The target is a bacterial protein containing a carboxymuconolactone decarboxylase-like domain. Its binding site is mostly helical, mixing hydrophobic and charged side chains, with some loop residues alongside.

Target sequence: MTSDRYQKGIKKIQQLTQSPDDNPTGFMDIGEGFSDIAPDLEKYVVEFAFGDIYSRPGLDDKLKVLTTITALVAQGKPQIEMHIKTGLSVGLTPEEIVGCIMHLIVYVGFPSALNALKVAQKVFREQGITVTSPED

The binder is a 120-residue nanobody, starting as: DVQLVESGGGLVQAGGSLGLSCAASGTLFRFNTMGWYRQAPGKQREMVATSTRDGYTNYADSAKGRFTISRDNAKNTVYLQMNSLKPEDTAVYYCNYEEESLFLEPQAYWGQGTQVTVSS

This is the structural model for those sequences.
């Protein structure tokens, strides 16, 4: 038995990751690792983060993921790698991702932006993506 | 934690073929990149081939056309088919597992390595 919020959360995660698996083991990579001390954690992530927050109307998935990438660049979090992949999945172009990181230099500084570009470069190389230089 | 069990190494004559496999077990991440790296004596470890869960593959120039990486996501196992082997392919081959997560800080895991020796 799963709630409507849970089912909505699973559907949103599948949309964000383009995964066809309805019952993925380790799908969230946070609930199973802590089931001995926080057995309800997976439910909160699926229902609240994805069923509620990611599913809020008014901001499409491209903009939601770009917002997440922006926050992670500023924080310097290595989780940014999976969110860059998610951004490509939901239709962000490599140029939009690079443009976002470049735009952030004036607010987060070169070290944070360069670290993020290194992660983006890794993802693009893994996926065989060539970035076109921006045109004026 | 993730445990990696490698198999398939050995001695082969130049021009021959070998298949390597690596099975991952433990607390696995749904999204991960698995791959093969190698280290010859006196040299640095280098990437040979990688495969994402979604089927993206990446090869070192030295492996292209001769080596094929594949994976079985249901078994959490990655394979490296090595054809047309050369003496310069002689190395210890290491399985690599890199976690990918929306929330947790990702970690990387390595196998103990399997020796591949290509005789002339």
């Amino acid at each position: 038995m799963t709630s409507d919020r849970y089912q909505k959360g699973i559907k949103k995660i599948q949309q964000l990751t383009q995964s066809p698996d309805d019952n993925p083991t380790g799908f969230m990579d946070i609930g199973e690792g802590f089931s001995d001390i926080a057995p309800d954690l997976e439910k909160y992530v699926v229902e609240f983060a994805f069923g509620d927050i990611y599913s809020r109307p008014g901001l499409d998935d491209k903009l939601k993921v770009l917002t997440t990438i922006t926050a992670l660049v500023a924080q310097g979090k290595p989780q940014i790698e999976m969110h860059i992949k998610t951004g490509l999945s939901v239709g962000l172009t490599p140029e939009e991702i690079v443009g976002c990181i470049m735009h952030l230099i004036v607010y987060v500084g070169f070290p944070s932006a360069l670290n993020a570009l290194k992660v983006a470069q890794k993802v693009f190389r893994e996926q065989g993506i060539t970035v076109t230089s921006p045109e004026d | 934690d993730v445990q990696l069990v490698e198999s398939g190494g050995g001695l082969v004559q130049a021009g021959g073929s070998l298949g390597l496999s690596c099975a991952a077990s433990g607390t696995l991440f749904r999204f991960n990149t698995m791959g093969w790296y190698r280290q010859a004596p006196g040299k640095q470890r280098e990437m040979v081939a990688t495969s994402t869960r979604d089927g993206y593959t990446n090869y070192a120039d030295s492996a292209k056309g001769r080596f094929t990486i594949s994976r079985d996501n249901a078994k959490n196992t990655v394979y490296l088919q090595m054809n047309s082997l050369k003496p310069e392919d002689t190395a210890v081959y290491y399985c690599n597992y890199e976690e990918e997560s929306l929330f947790l800080e990702p970690q990387a895991y390595w196998g103990q390595g399997t020796q591949v020796t290509v005789s002339s």

Both chains are numbered sequentially, without an antibody scheme, and every change is to the binder. All structures and binding effects here come from computational prediction rather than laboratory measurement.

## Trial 1: positions 100 and 102

Q: Consider Glu100→Thr/Leu102→Phe in CDR3. Does it raise, lower, or preserve binding?

A: It raises predicted binding, making this the incumbent, the design on which changes are built. Thr100 gives up a salt bridge to target Lys85 but removes a negative charge near target Glu126. Phe102 keeps leucine's contacts with target Phe50, Met82 and His83 and also reaches Thr17. Either change could be responsible.

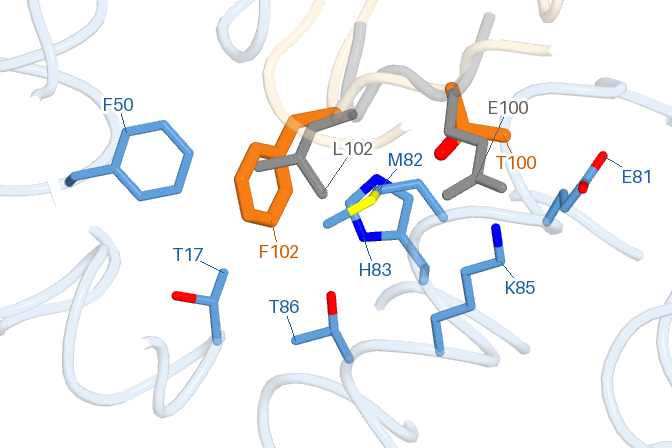
Leu102→Phe/Glu100→Thr near target Phe50, Met82 and Lys85, with old side chains gray, new ones orange and target residues blue. Dashes in these pictures mark polar contacts in a single prediction; the discussion ignores those that don't recur across predictions.

## Trial 2: positions 56, 102, 103 and 105

Q: How does Tyr56→Leu/Phe102→Tyr/Phe103→Tyr/Glu105→Trp affect recognition of the target?

A: Predicted recognition suffers badly. Tyr102 gains a hydrogen bond to target Thr86 but leaves Thr17, while Tyr103 loses target Ala49 and Phe50. Leu56 and Trp105 retain the old partners. Hydroxyls may suit this hydrophobic patch poorly, though no change is isolated.

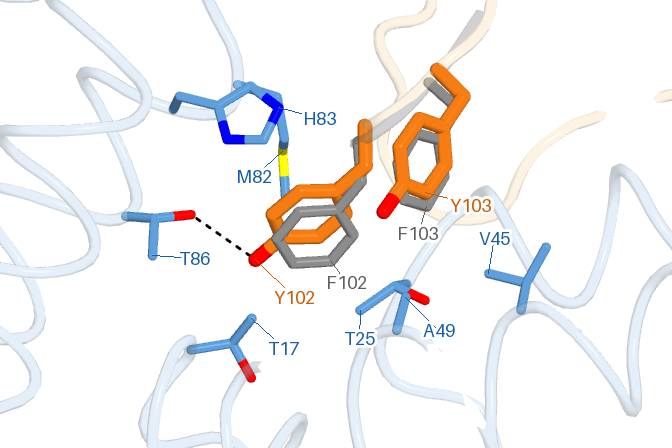
Phe102→Tyr/Phe103→Tyr near target Thr17, Val45, Ala49 and Thr86.

## Trial 3: position 106

Q: Suppose Pro106→Ile is introduced into CDR3. What happens to binding?

A: It is predicted to weaken greatly. Proline rests against target Pro78, which isoleucine only grazes, and binder Phe103 loses target Ala49. Proline's rigid ring may hold the loop in shape.

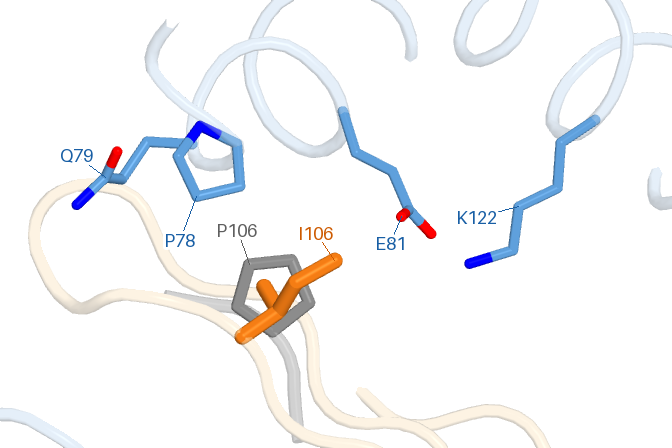
Pro106→Ile near target Pro78 and Glu81.

## Trial 4: position 28

Q: Does Leu28→Tyr in CDR1 favour or disfavour binding?

A: Neither, by prediction, so the incumbent stays. Leucine merely brushes target Phe27, and tyrosine is similarly loose against target Gly26, Met28 and Asp29, suggesting a peripheral position.

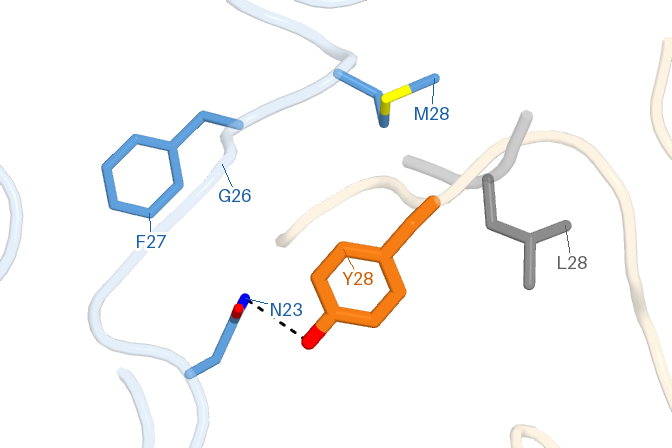
Leu28→Tyr near target Gly26, Phe27 and Met28.

## Trial 5: positions 56, 101, 103 and 105

Q: Consider Tyr56→Asp/Ser101→Thr/Phe103→Val/Glu105→Gly. Does binding rise, fall, or hold?

A: Predicted binding falls steeply. Val103 touches target Ile30 and Val45 but lacks the ring's contacts with Ala49 and Phe50. Gly105 nearly loses target Pro78, while contacts at binder positions 56 and 101 alter little. Reduced CDR3 packing is a plausible cause.

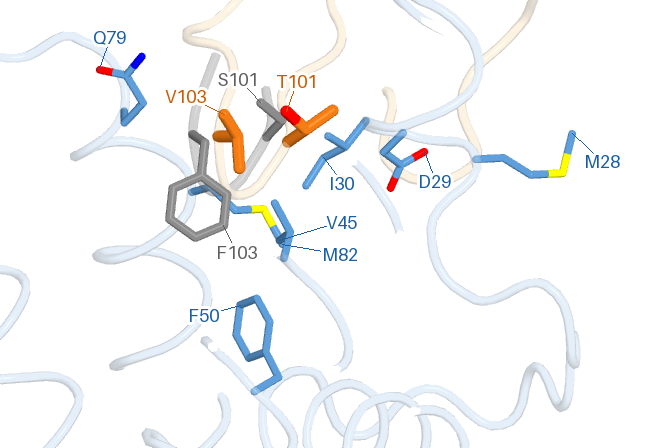
Phe103→Val/Ser101→Thr near target Val45, Phe50 and Met82.

## Trial 6: position 58

Q: What does Asn58→Ala in CDR2 do to recognition?

A: Predicted recognition improves, and the change is kept. Asparagine skims target Arg125 and Glu126, whereas alanine settles against Glu126. A methyl group may fit this helix more easily than a polar amide. Elsewhere, binder Ser101 gains target Asp29, and binder Phe103 loses target Ala49.

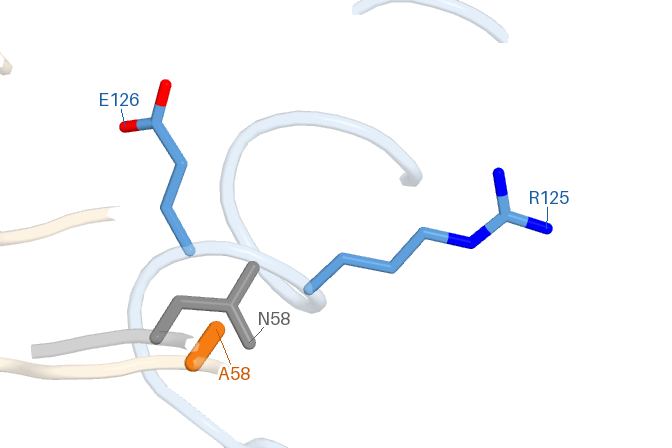
Asn58→Ala beside target Arg125 and Glu126.

## Trial 7: position 56

Q: Suppose the binder carries Tyr56→Asn in CDR2. What follows?

A: Binding is expected to weaken. Tyrosine lies against target Gln127, which the shorter asparagine hardly reaches, so the ring probably supplies useful contact surface.

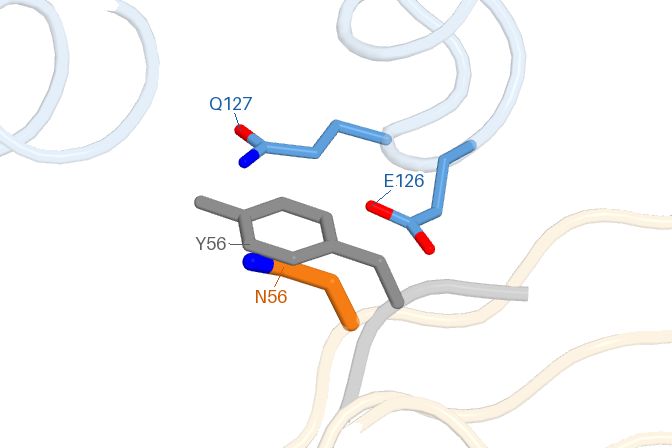
Tyr56→Asn beside target Glu126 and Gln127.

## Trial 8: position 33

Q: Is Thr33→Tyr in CDR1 favourable or unfavourable for binding?

A: Strongly unfavourable, as modelled. Tyrosine preserves threonine's packing and hydrogen bond with target Glu126 and adds a hydrogen bond to target Lys122. These contacts do not explain the loss, though the ring's bulk may be hard to accommodate.

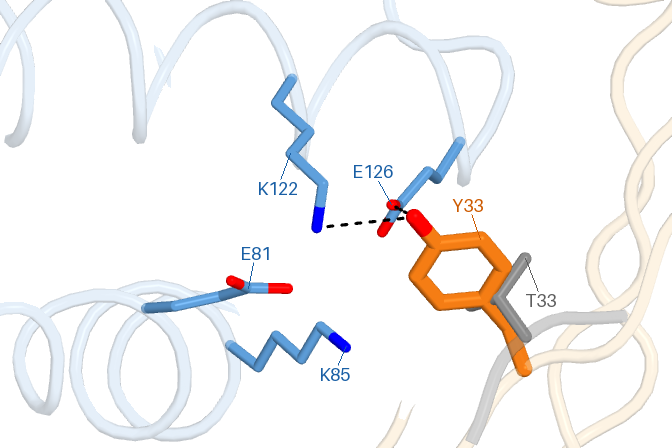
Thr33→Tyr near target Lys122 and Glu126.

## Trial 9: positions 30 and 106

Q: Consider Arg30→Trp/Pro106→Met. Does it raise, lower, or preserve binding?

A: It sharply lowers predicted binding. Binder position 30 shifts from target Phe27 to Ser19 and Pro20, and Met106 loses target Pro78. Binder Arg53 also loses its salt bridge to target Asp21. Removing proline may again be costly, but tryptophan's share is unknown.

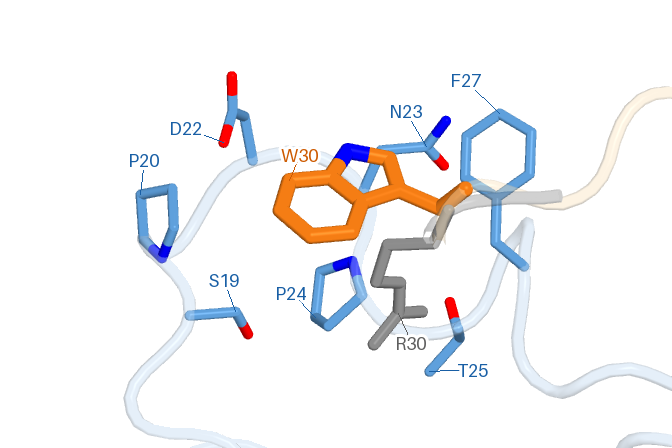
Arg30→Trp near target Ser19, Pro20 and Phe27.

## Trial 10: position 103

Q: How well does the binder recognise its target after Phe103→Arg?

A: Predicted recognition suffers severely, and the binder cannot be placed reliably. Phenylalanine sits against target Val45 and Phe50, hydrophobic neighbours that probably cannot compensate for stripping water from arginine's charge.

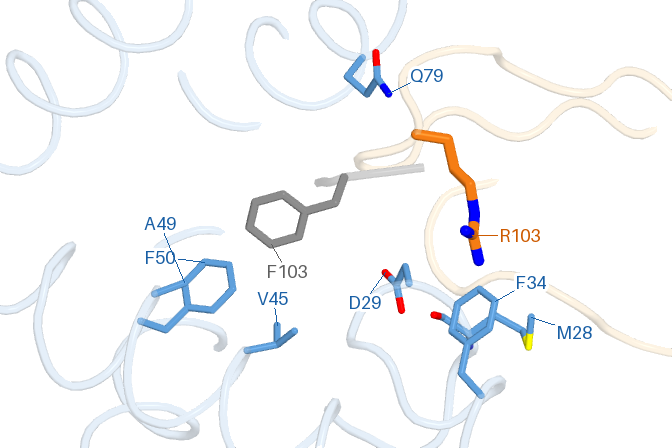
Phe103→Arg, laid onto the incumbent's pose, near target Val45 and Phe50.

## Trial 11: positions 56 and 105

Q: Suppose Tyr56→Leu/Glu105→Gln is introduced. What happens to binding?

A: It is predicted to weaken. Leu56 still meets target Gln127, and Gln105 still meets target Pro78, so local contacts explain little. Binder Thr33 does lose its hydrogen bond and packing with target Glu126, hinting at an indirect effect.

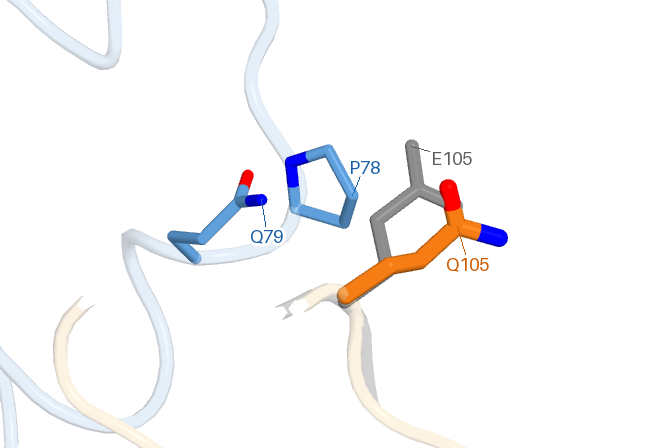
Glu105→Gln beside target Pro78 and Gln79.

## Trial 12: positions 33, 56, 101 and 103

Q: Does Thr33→Asn/Tyr56→Thr/Ser101→Thr/Phe103→Arg favour or disfavour binding?

A: It heavily disfavours predicted binding, leaving no dependable arrangement from which to read new contacts. All four original residues touch the target, but Arg103 alone already produces such a result, so little can be learned about the others.

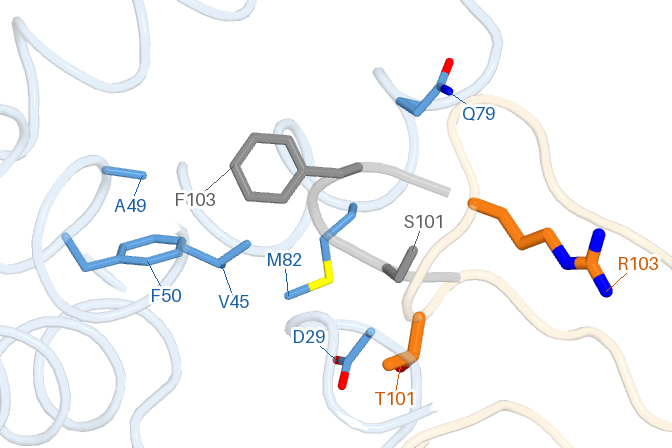
Phe103→Arg/Ser101→Thr, laid onto the incumbent's pose, near target Asp29, Val45 and Phe50.

## Trial 13: position 29

Q: Consider Phe29→Asn in CDR1. Does binding rise, fall, or hold?

A: Computed binding rises, giving a new incumbent. Phenylalanine leans on target Met28, whereas asparagine meets target Asp29, and binder Pro106 gains target Glu81. A small polar side chain may suit this acidic neighbour better, even though binder Glu99 now approaches the like charge of target Asp29.

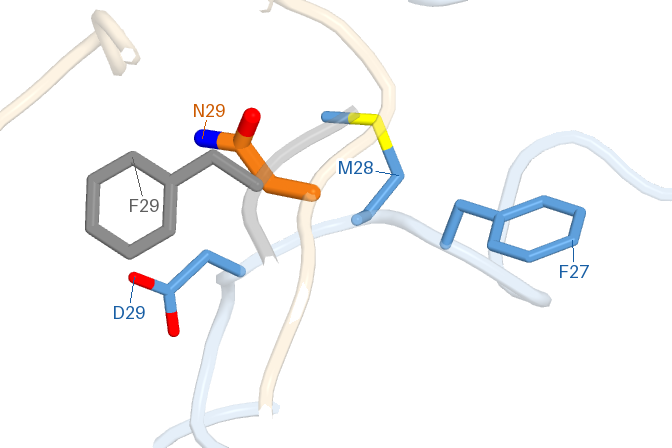
Phe29→Asn near target Met28 and Asp29.

## Trial 14: position 33

Q: What is the effect of Thr33→Val on recognition?

A: Predicted recognition looks essentially the same, and the incumbent stays. Valine, similar in shape, still touches target Glu126 but lacks the hydroxyl to bond with it. That bond may be dispensable, or offset by a new one from binder Thr100 to target Lys85.

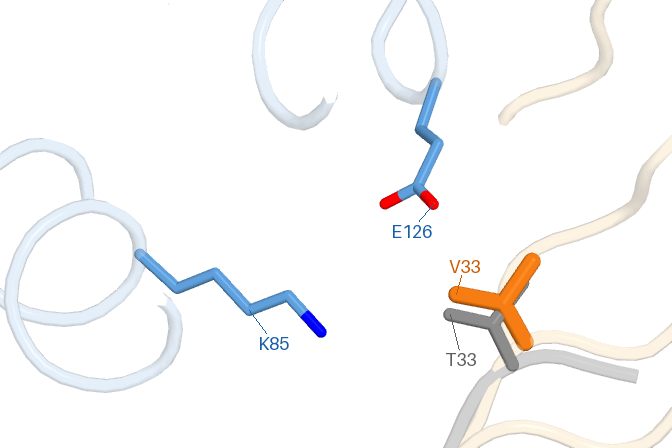
Thr33→Val near target Lys85 and Glu126.

## Trial 15: position 103

Q: Suppose Phe103→Trp is introduced. How does binding respond?

A: It weakens in the prediction. Tryptophan keeps target Ala49 and Phe50 but trades Val45 for Ile30, and binder Pro106 loses target Glu81. The larger ring probably fits less neatly.

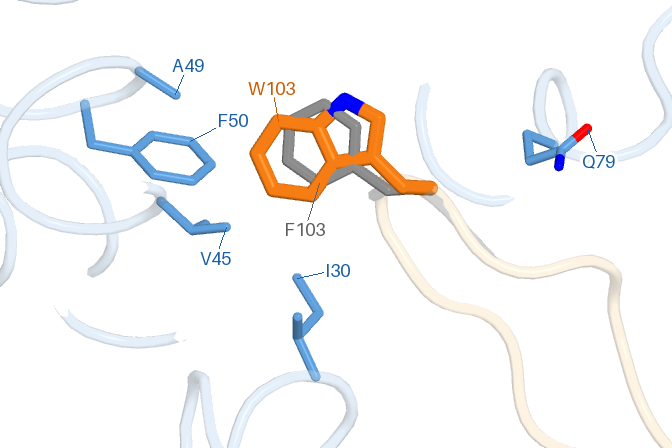
Phe103→Trp among target Ile30, Val45, Ala49 and Phe50.

## Trial 16: positions 33, 98, 101 and 108

Q: Does Thr33→Val/Glu98→Arg/Ser101→Arg/Ala108→Asp favour or disfavour binding?

A: It favours predicted binding, and all four changes are kept. Glu98 pairs with target Lys122 but lies near the acidic target Glu81 and Glu126. Arg98 instead forms a salt bridge with that Glu81, while lying against Lys122 despite their like charges. Arg101 reaches target Gly31, whereas serine makes little contact anywhere. Val33 stays on target Glu126, and Asp108 has no steady partner. Binder Arg30 also gains bonds to target Thr25 and Asp29. Better charge matching may contribute, but only Val33 has been tried alone, with little effect.

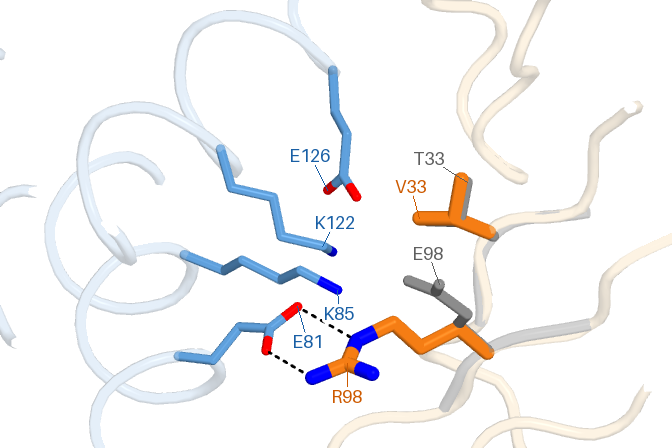
Glu98→Arg/Thr33→Val near target Glu81, Lys122 and Glu126.

## Trial 17: positions 50, 56, 101 and 102

Q: Consider Thr50→Leu/Tyr56→Phe/Arg101→Tyr/Phe102→Arg. Does it raise, lower, or preserve binding?

A: It lowers predicted binding drastically, and no trustworthy complex emerges. Phe102 nestles among target Thr17, Ile30, Phe50, Met82 and His83. Putting a charge there is a likely cause, though the other changes may contribute.

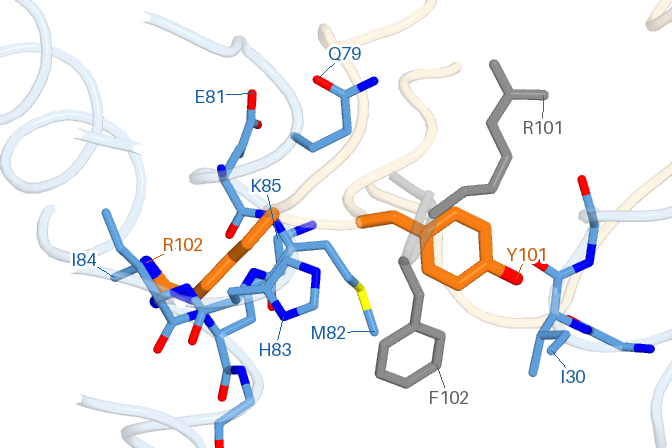
Phe102→Arg/Arg101→Tyr, laid onto the incumbent's pose, near target Ile30, Gly31, Met82 and His83.

## What the target wants

The best design comes from trial 16 and is predicted to bind far better than the start, with a confidently modelled interface. It carries Phe29→Asn/Thr33→Val/Asn58→Ala/Glu98→Arg/Glu100→Thr/Ser101→Arg/Leu102→Phe/Ala108→Asp.

Final sequence: DVQLVESGGGLVQAGGSLGLSCAASGTLNRFNVMGWYRQAPGKQREMVATSTRDGYTAYADSAKGRFTISRDNAKNTVYLQMNSLKPEDTAVYYCNYRETRFFLEPQDYWGQGTQVTVSS

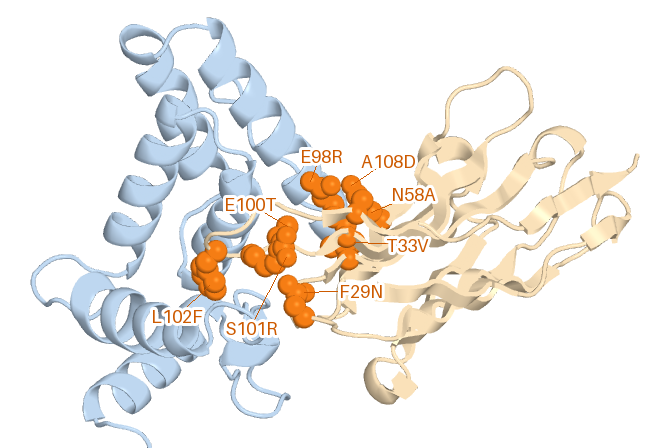
The final complex, target pale blue and binder pale orange, with side chains that differ from the start as orange spheres.

The predictions favour a hydrophobic CDR3 core: Phe102 against target Phe50, Met82 and His83, Phe103 against target Val45, Ala49 and Phe50, Leu104 against target Phe34, and Pro106 against target Pro78. Backbone hydrogen bonds tie this loop to target Glu32, Gln79 and His83.

Around that core, the favoured design pairs Arg30 with target Asp29, Arg98 with target Glu81, and Thr100 with target Lys85, although none of these is tested alone. The predictions also prefer polar Asn29, small Ala58, compact threonine or valine at binder position 33, and Tyr56 against target Gln127.

They argue against arginine or tryptophan at binder position 103, replacing Pro106, a bulky ring at 33, and shortening Tyr56. Combined changes suggest, less firmly, avoiding charge at 102, valine at 103, and hydroxyls on either core phenylalanine.